Substitutions in a nanobody against a bacterial DUF5619 domain-containing protein

Target, a DUF5619 domain-containing protein: MTTCPVLTREMLPEPVDLLLADEALDFSRAKKAAEQRARELCTEPMLLAWHDRAAGRSSPDIVCCREDLPSWLAYGLSRGGDLIIDINDEAFVFVYRRV

Starting nanobody, numbered sequentially along the chain: EVQVVESGGGLVQPGGSLRLSCAASGFSLSGKGVYVAWYRQAPGNQHERVAIIFDNGKTIYRDSVKGRFTISRDNAKNTGYLQMNSLKSEDTAVYYCATLWGRNPYGTVTKSYWGQGTQVTVSS

This is the structural model for those sequences.
């Protein structure tokens, strides 16, 4: 069973960076900030996938079957994800589709 | 007049060290929501942020420089710094200091000032 590839910034197509100064940034705050930024960039962003590096959690939580991309990222891109919000250098990543 | 001026670049061998300075004038680094960041650009590549220090002292480093680079700021001298240790050939780039005004919690930069850059060359 192959291990999942580690996310690198180079895997993200045209990421939009957010820089959050919160010392205790958690997923809930990160998600809220990502959604607010996404709504500034499109009318109805649809969240397809996300990753929380510190917690080691992702959605969708799929067994990794690709050697080149994490499964959650491959899923989001294949479903038309075209708006990537990258928080604090991949501490949190959110994949949206512009609707 | 607002200025940001980098200094401290140069030619160094692999494994060497350099310390970059970022002198700000015409505004204060100690203002709330003022961040200091270092970016770099190698020929043929896009700019990448290598480090940022927030107004509350939090720091974030790009994975490729973590453990080797240290960002700091001295608000009394109105100056930011980047200490670069264990330099590698892939660190060769023009380094830019940027001062950013961020609005928490949205992370939106509302204003930024950039220097003209200082060349760092790591060559064996």
């Amino acid at each position: 069973m192959t291990t999942c590839p580690v996310l690198t910034r180079e895997m993200l197509p045209e990421p939009v960076d957010l820089l959050l100064a919160d010392e205790a940034l958690d997923f809930s705050r990160a998600k809220k900030a990502a959604e607010q930024r996404a709504r500034e960039l499109c009318t109805e962003p649809m969240l397809l996938a996300w990753h929380d590096r510190a917690a080691g959690r992702s959605s969708p939580d799929i067994v990794c079957c690709r050697e080149d991309l994490p499964s959650w990222l491959a899923y989001g891109l294949s479903r038309g994800g075209d708006l990537i919000i990258d928080i604090n250098d991949e501490a949190f990543v959110f994949v949206y589709r512009r609707v | 007049e607002v200025q940001v001026v980098e200094s401290g670049g140069g030619l160094v061998q692999p494994g060497g060290s350099l310390r970059l300075s970022c002198a700000a004038s015409g505004f204060s680094l100690s203002g709330k929501g003022v961040y200091v960041a270092w970016y770099r650009q190698a020929p043929g590549n896009q700019h990448e942020r290598v480090a940022i220090i927030f107004d509350n002292g939090k720091t974030i480093y790009r994975d490729s420089v973590k453990g080797r680079f240290t960002i700091s700021r001295d608000n009394a001298k109105n100056t930011g710094y980047l200490q670069m240790n264990s330099l590698k050939s892939e660190d060769t780039a023009v380094y830019y200091c940027a001062t950013l005004w961020g609005r928490n919690p949205y992370g939106t930069v509302t204003k930024s000032y950039w220097g003209q850059g200082t060349q760092v060359t790591v060559s064996s």

All structures and binding outcomes here are computed predictions, and none comes from an experiment.

Step 1. Is N56->I/N104->L favourable or unfavourable for binding? Prediction: Unfavourable, relative to the starting design. In the binder, N56 of CDR2 hydrogen-bonds to the backbone of target A21, which N104 of CDR3 only grazes. The variant cannot be placed reliably on the target. Isoleucine has no side-chain donor to keep that bond, a plausible cost, but either substitution could be responsible.

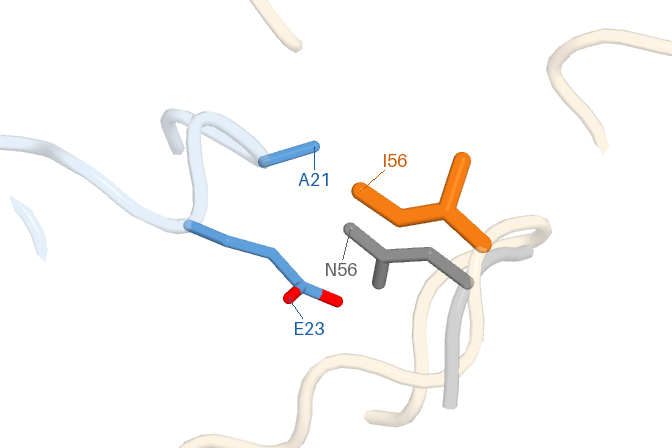
N56->I beside target A21 and E23, with the old side chain gray, the new one orange and target residues blue. Each close-up shows one of several predicted models, with close polar atoms joined by dashes; the text goes by what most predictions agree on, which may be fewer bonds.

Step 2. Is V109->I an upgrade? Prediction: Yes, an upgrade. Binder V109, in CDR3, has no lasting contact, whereas isoleucine, one carbon larger, rests against target L19. Binder P105 also gains a hydrogen bond from its backbone to target R29, and binder G107 pairs backbone to backbone with L19. The added hydrophobic reach may help seat the loop. This variant becomes the running best.

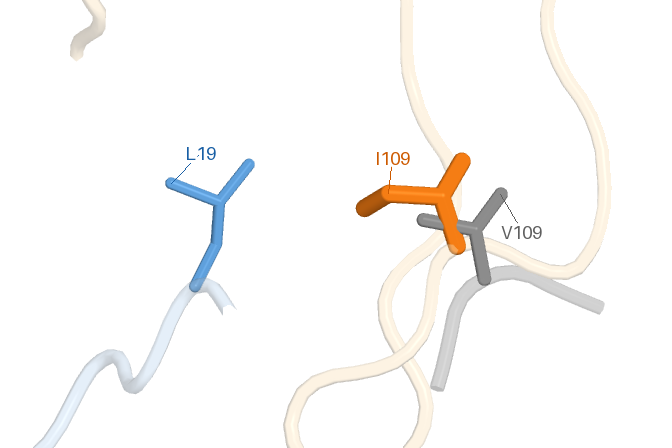
V109->I beside target L19.

Step 3. How does the N104->G variant bind compared with the running best? Prediction: About equally well. Removing this CDR3 side chain ends a faint contact with target A21. Binder G107 and I109 lose their contacts with target L19, and binder R62 approaches the similarly charged target R9. These changes do not explain the neutral result, and the substitution is not kept.

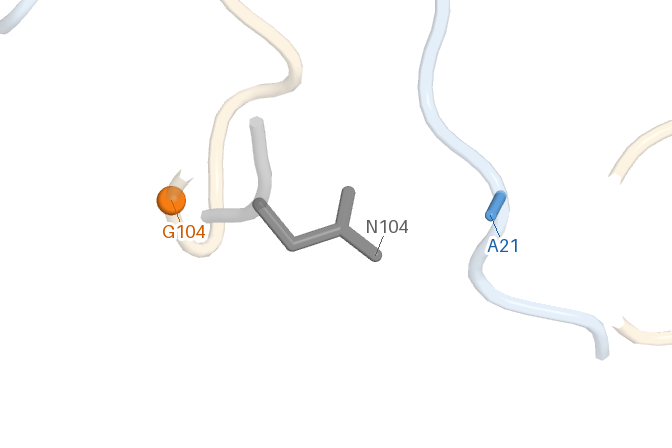
N104->G beside target A21.

Step 4. Is D55->N/Y106->R favourable or unfavourable? Prediction: Strongly unfavourable. Binder D55, in CDR2, just brushes target A21, while Y106, in CDR3, lies against target Q36 and hydrogen-bonds to it. No dependable binding arrangement emerges for the variant. Trading an aromatic ring for a positive charge may suit this arginine- and lysine-bearing target helix poorly, though the two substitutions cannot be separated.

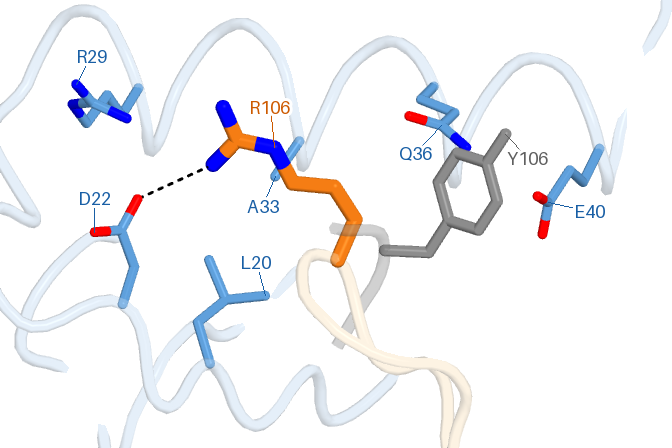
Y106->R with target residues including R29, A33, Q36 and E40.

Step 5. Is Y35->L/G107->L an upgrade? Prediction: No, a large downgrade. Binder Y35, in CDR1, hardly reaches target A21, and G107, in CDR3, makes the backbone hydrogen bond with target L19. The variant's position on the target is uncertain. Leucine may crowd a close backbone approach that glycine allows, but losing the tyrosine could also matter.

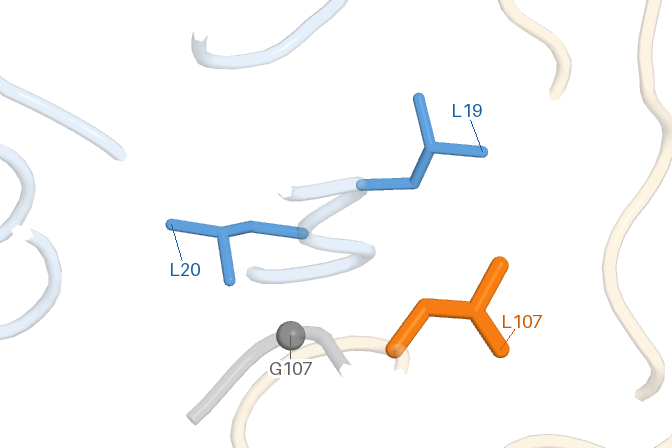
G107->L beside target L19 and L20.

Step 6. How does the I60->E variant bind compared with the running best? Prediction: Far more weakly. Binder I60, in CDR2, sits against target loop residues N88 and D89. With glutamate, the modelled complex is too uncertain to read. Lost nonpolar packing and a negative charge next to D89 are both plausible causes.

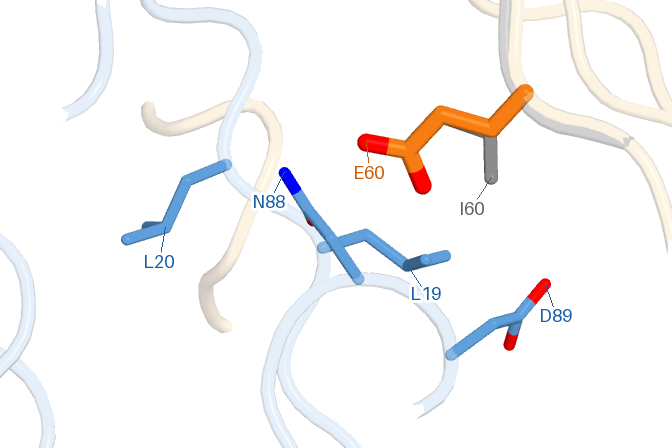
I60->E laid onto the earlier design's pose, with target L19, L20, N88 and D89.

Step 7. Is F54->N favourable or unfavourable for binding? Prediction: Very unfavourable. The ring of binder F54, in CDR2, covers target L19, L20 and A21, and the asparagine variant finds no convincing fit. A small polar amide is probably a poor replacement for a broad ring on this hydrophobic loop.

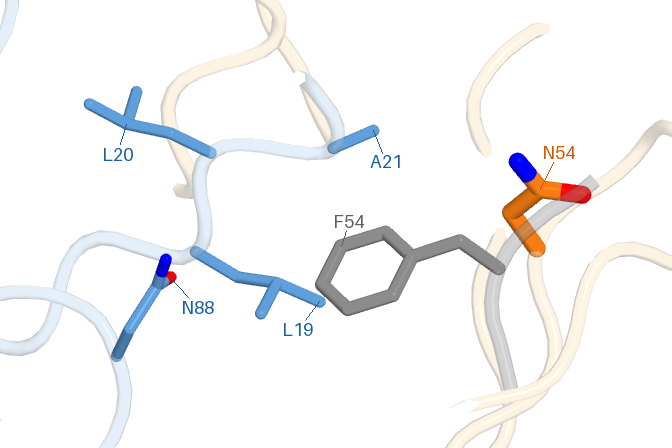
F54->N beside target L19, L20, A21 and N88.

Step 8. Is T108->D an upgrade? Prediction: No, a steep downgrade. Binder T108, in CDR3, leans on R37 in a target helix. Aspartate might seem a natural partner for arginine, yet the variant has no trustworthy placement. The loss of threonine's methyl group, or repulsion from nearby target E40, may outweigh any attraction.

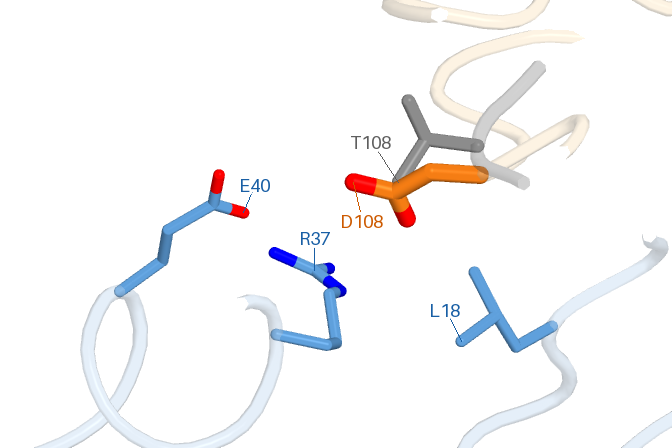
T108->D beside target L18, R37 and E40.

Step 9. How does the T108->Q variant bind compared with the running best? Prediction: More weakly. Glutamine in this CDR3 position meets target R37 as threonine does, so the contacts alone do not explain the drop. Together with the aspartate result, it suggests a preference for a compact, uncharged side chain.

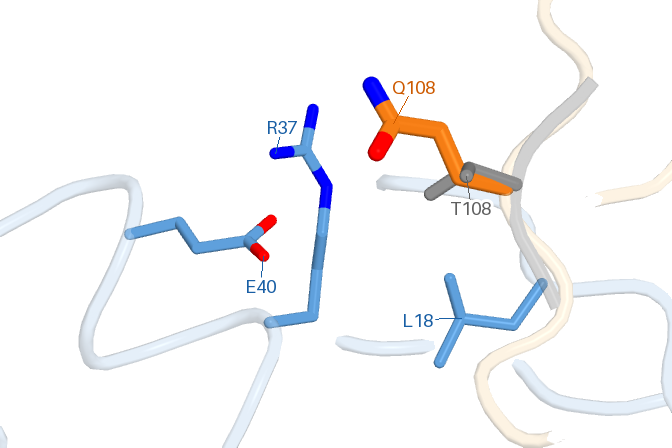
T108->Q beside target L18, R37 and E40.

Step 10. Does F54->D help or hurt binding? Prediction: It hurts greatly. The CDR2 ring that spans target L19 to A21 gives way to a short acid, and the binding geometry becomes unclear. As with asparagine, lost hydrophobic surface is a likely cause, and burying a charge could add to the cost.

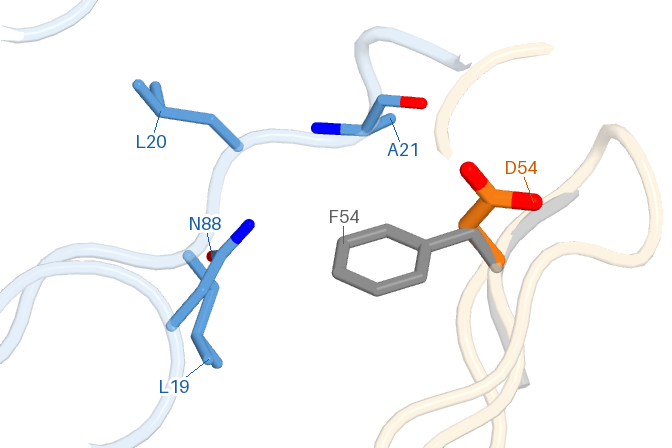
F54->D laid onto the earlier design's pose, with target L19, L20, A21 and N88.

Step 11. Is F54->M an upgrade? Prediction: No, a major downgrade. Methionine keeps the binder hydrophobic at the position facing target L19, L20 and A21, yet it gives no reliable complex either. Hydrophobicity alone appears insufficient, and the three replacements together point to phenylalanine's flat, rigid shape.

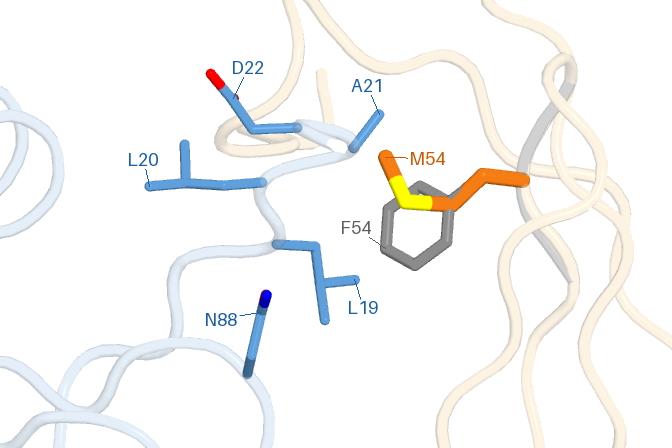
F54->M laid onto the earlier design's pose, with target L19 to D22 and N88.

Step 12. How does the I60->G variant bind compared with the running best? Prediction: Much more weakly. Glycine removes the CDR2 side chain that meets target N88 and D89, leaving the binder's placement in doubt. No charge is added here, so repulsion cannot be the whole story at this position. Lost packing or a looser backbone may be responsible.

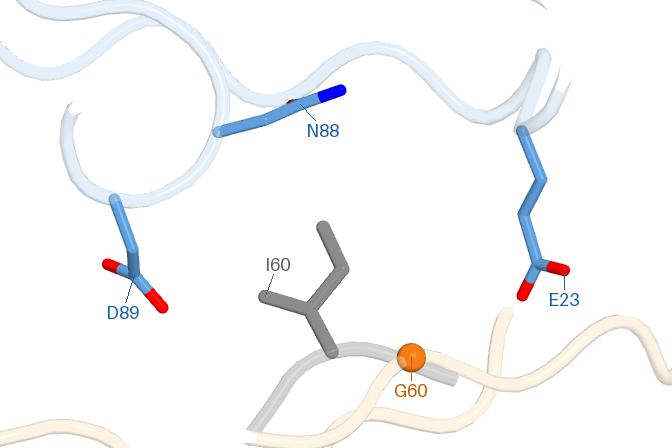
I60->G with target E23, N88 and D89.

Step 13. Is I60->V favourable or unfavourable? Prediction: Strongly unfavourable. Valine keeps isoleucine's branching and is just one carbon smaller, but this variant also lacks a credible fit. With the glutamate and glycine results, this suggests that the binder needs isoleucine's full nonpolar reach toward target N88 and D89.

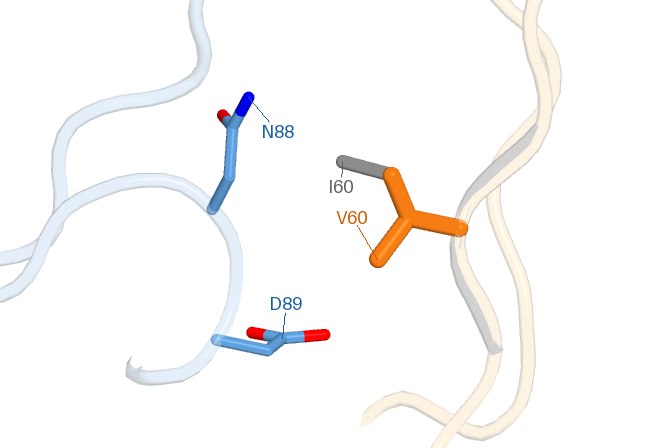
I60->V laid onto the earlier design's pose, with target N88 and D89.

Step 14. Is G102->V an upgrade? Prediction: Yes, an upgrade. Binder G102, in CDR3, has no consistent contact, and valine only skims target L19. However, binder Y35 and I52 now press against L19, while framework R49 leaves it and framework D63 loses its salt bridge to target R53. The benefit may be indirect, with valine organising the hydrophobic surface around L19. It joins I109 in the running best.

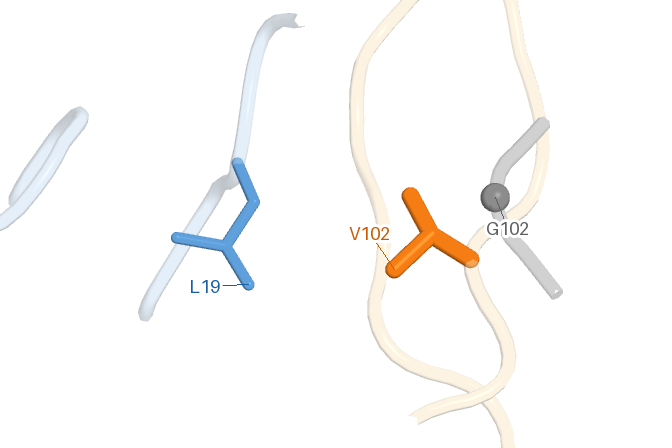
G102->V beside target L19.

Step 15. How does the S30->G/T108->V variant bind compared with the running best? Prediction: More tightly. Binder position 30, in CDR1, makes no persistent contact before or after. In CDR3, T108 by now only grazes target L18, R37 and E40, whereas valine settles against R37. Swapping a hydroxyl for a methyl may suit arginine's nonpolar stem, although neither substitution is tested alone. Both are carried forward.

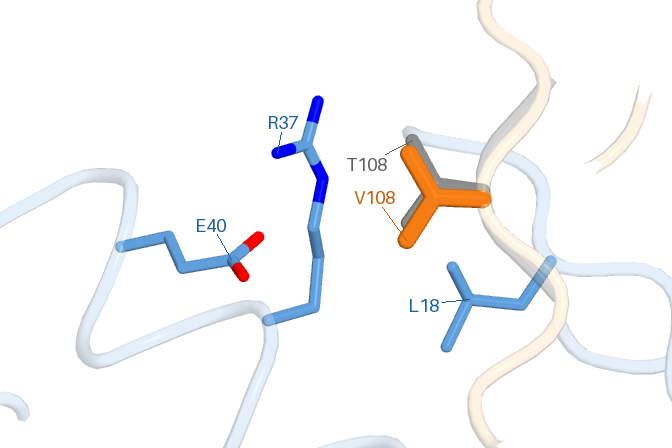
T108->V beside target L18, R37 and E40.

Step 16. Is N56->M favourable or unfavourable for binding? Prediction: Unfavourable. Methionine gives up the CDR2 asparagine's hydrogen bond to the backbone of target A21 and finds no stable contact in return. Binder K58 also loses its bond to the backbone of target L20, while binder R49 gains packing against target D89. A short hydrogen-bond donor seems better suited to this exposed backbone.

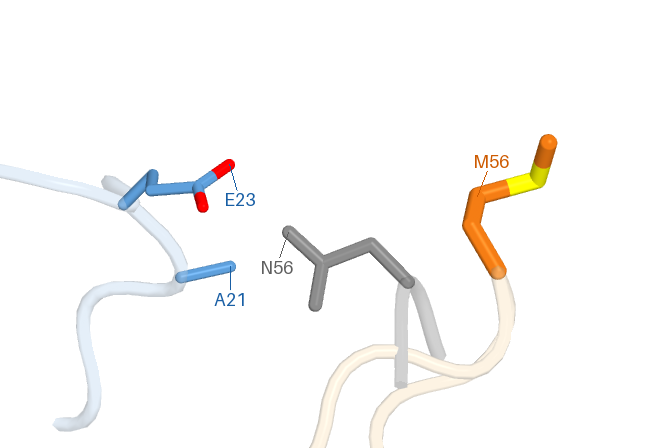
N56->M with target A21 and E23.

Step 17. Is I109->W an upgrade? Prediction: No, a large downgrade. Tryptophan keeps this CDR3 position's contact with target L19 and adds target D17. Binder R49 returns to L19 and binder D63 regains its salt bridge with target R53, but binder Y106 loses target K32. The contacts do not readily explain so large a drop, though the bulky ring may disturb how CDR3 sits.

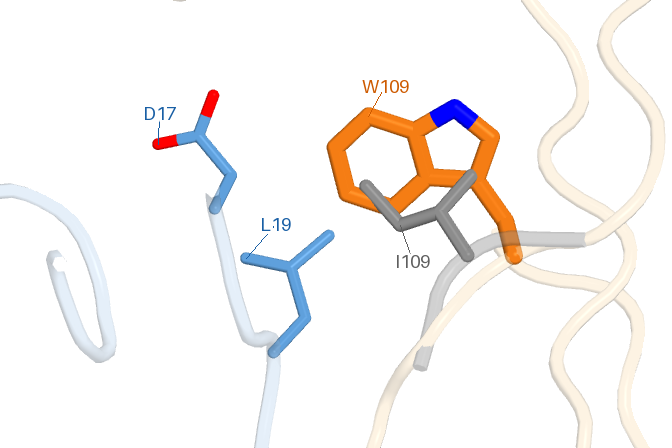
I109->W beside target D17 and L19.

Step 18. How does the N56->W/Y106->N variant bind compared with the running best? Prediction: Far more weakly. In CDR2, tryptophan trades the hydrogen bond to target A21 for packing against A21 and E23. In CDR3, tyrosine lies along target K32, A33 and Q36, whereas asparagine makes only glancing contacts. Binder F54 also loses target L19, and binder K58 loses target L20 and A21. Both loops appear disrupted, so neither substitution can take sole blame.

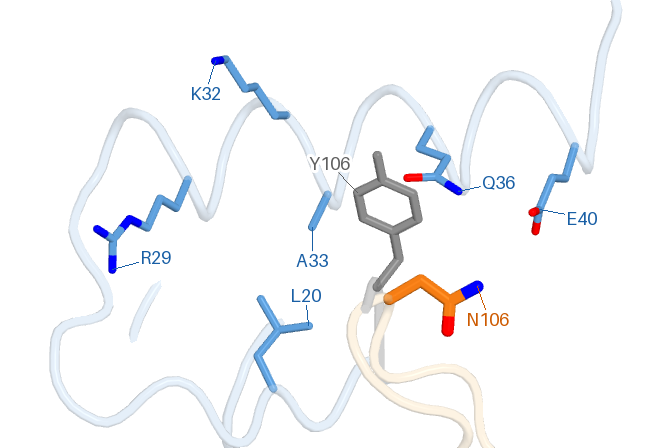
Y106->N with target residues including K32, A33, Q36 and E40.

Step 19. Is K58->M favourable or unfavourable? Prediction: Neither; it looks neutral. Binder K58, in CDR2, hydrogen-bonds to the backbone of target L20 and D22 and rests on A21. Methionine instead lies along target A21, D22 and E23, and binder P105 loses its hydrogen bond to target R29. The new packing may offset the lost bonds. The running best keeps lysine.

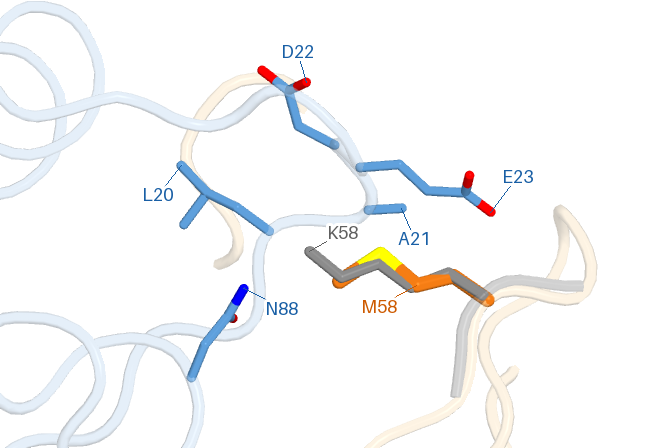
K58->M with target L20 to E23 and N88.

The best design overall carries S30->G/G102->V/T108->V/V109->I. It is predicted to bind far better than the starting nanobody, with a confidently modelled interface.

Final sequence: EVQVVESGGGLVQPGGSLRLSCAASGFSLGGKGVYVAWYRQAPGNQHERVAIIFDNGKTIYRDSVKGRFTISRDNAKNTGYLQMNSLKSEDTAVYYCATLWVRNPYGVITKSYWGQGTQVTVSS

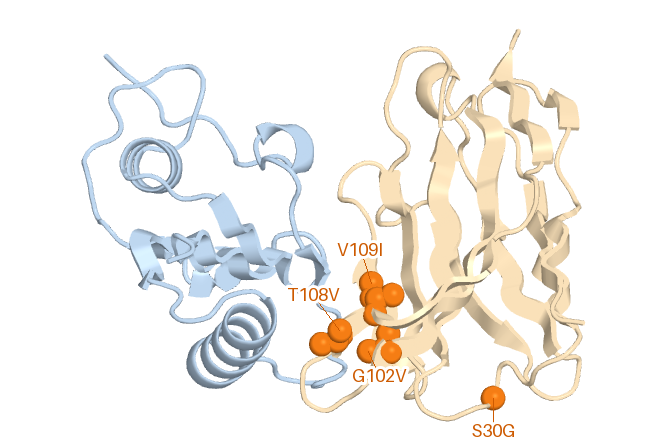
The whole final complex, with the target pale blue, the binder pale orange and side chains that differ from the start as orange spheres.

What does this target want from a binder? The predictions favour a closely fitted hydrophobic surface around target L19, formed by binder Y35, I52, F54 and I109, with V102 alongside. In CDR2 they favour phenylalanine at 54, isoleucine at 60 against target N88, and asparagine at 56 to bond with the backbone of target A21. Binder position 58 accepts either lysine or methionine.

Along the target helix, the favoured design places binder Y106 over target K32, A33 and Q36, and compact binder V108 against target R37. Between them, binder G107 bonds to the backbone of target L19. The support for these three residues is less direct, since it comes largely from paired substitutions.

The predictions argue against replacing binder F54 or I60, even with methionine and valine respectively. They also disfavour methionine at 56, aspartate or glutamine at 108, and tryptophan at 109. Side-chain shape appears to matter more here than extra contacts or an added salt bridge.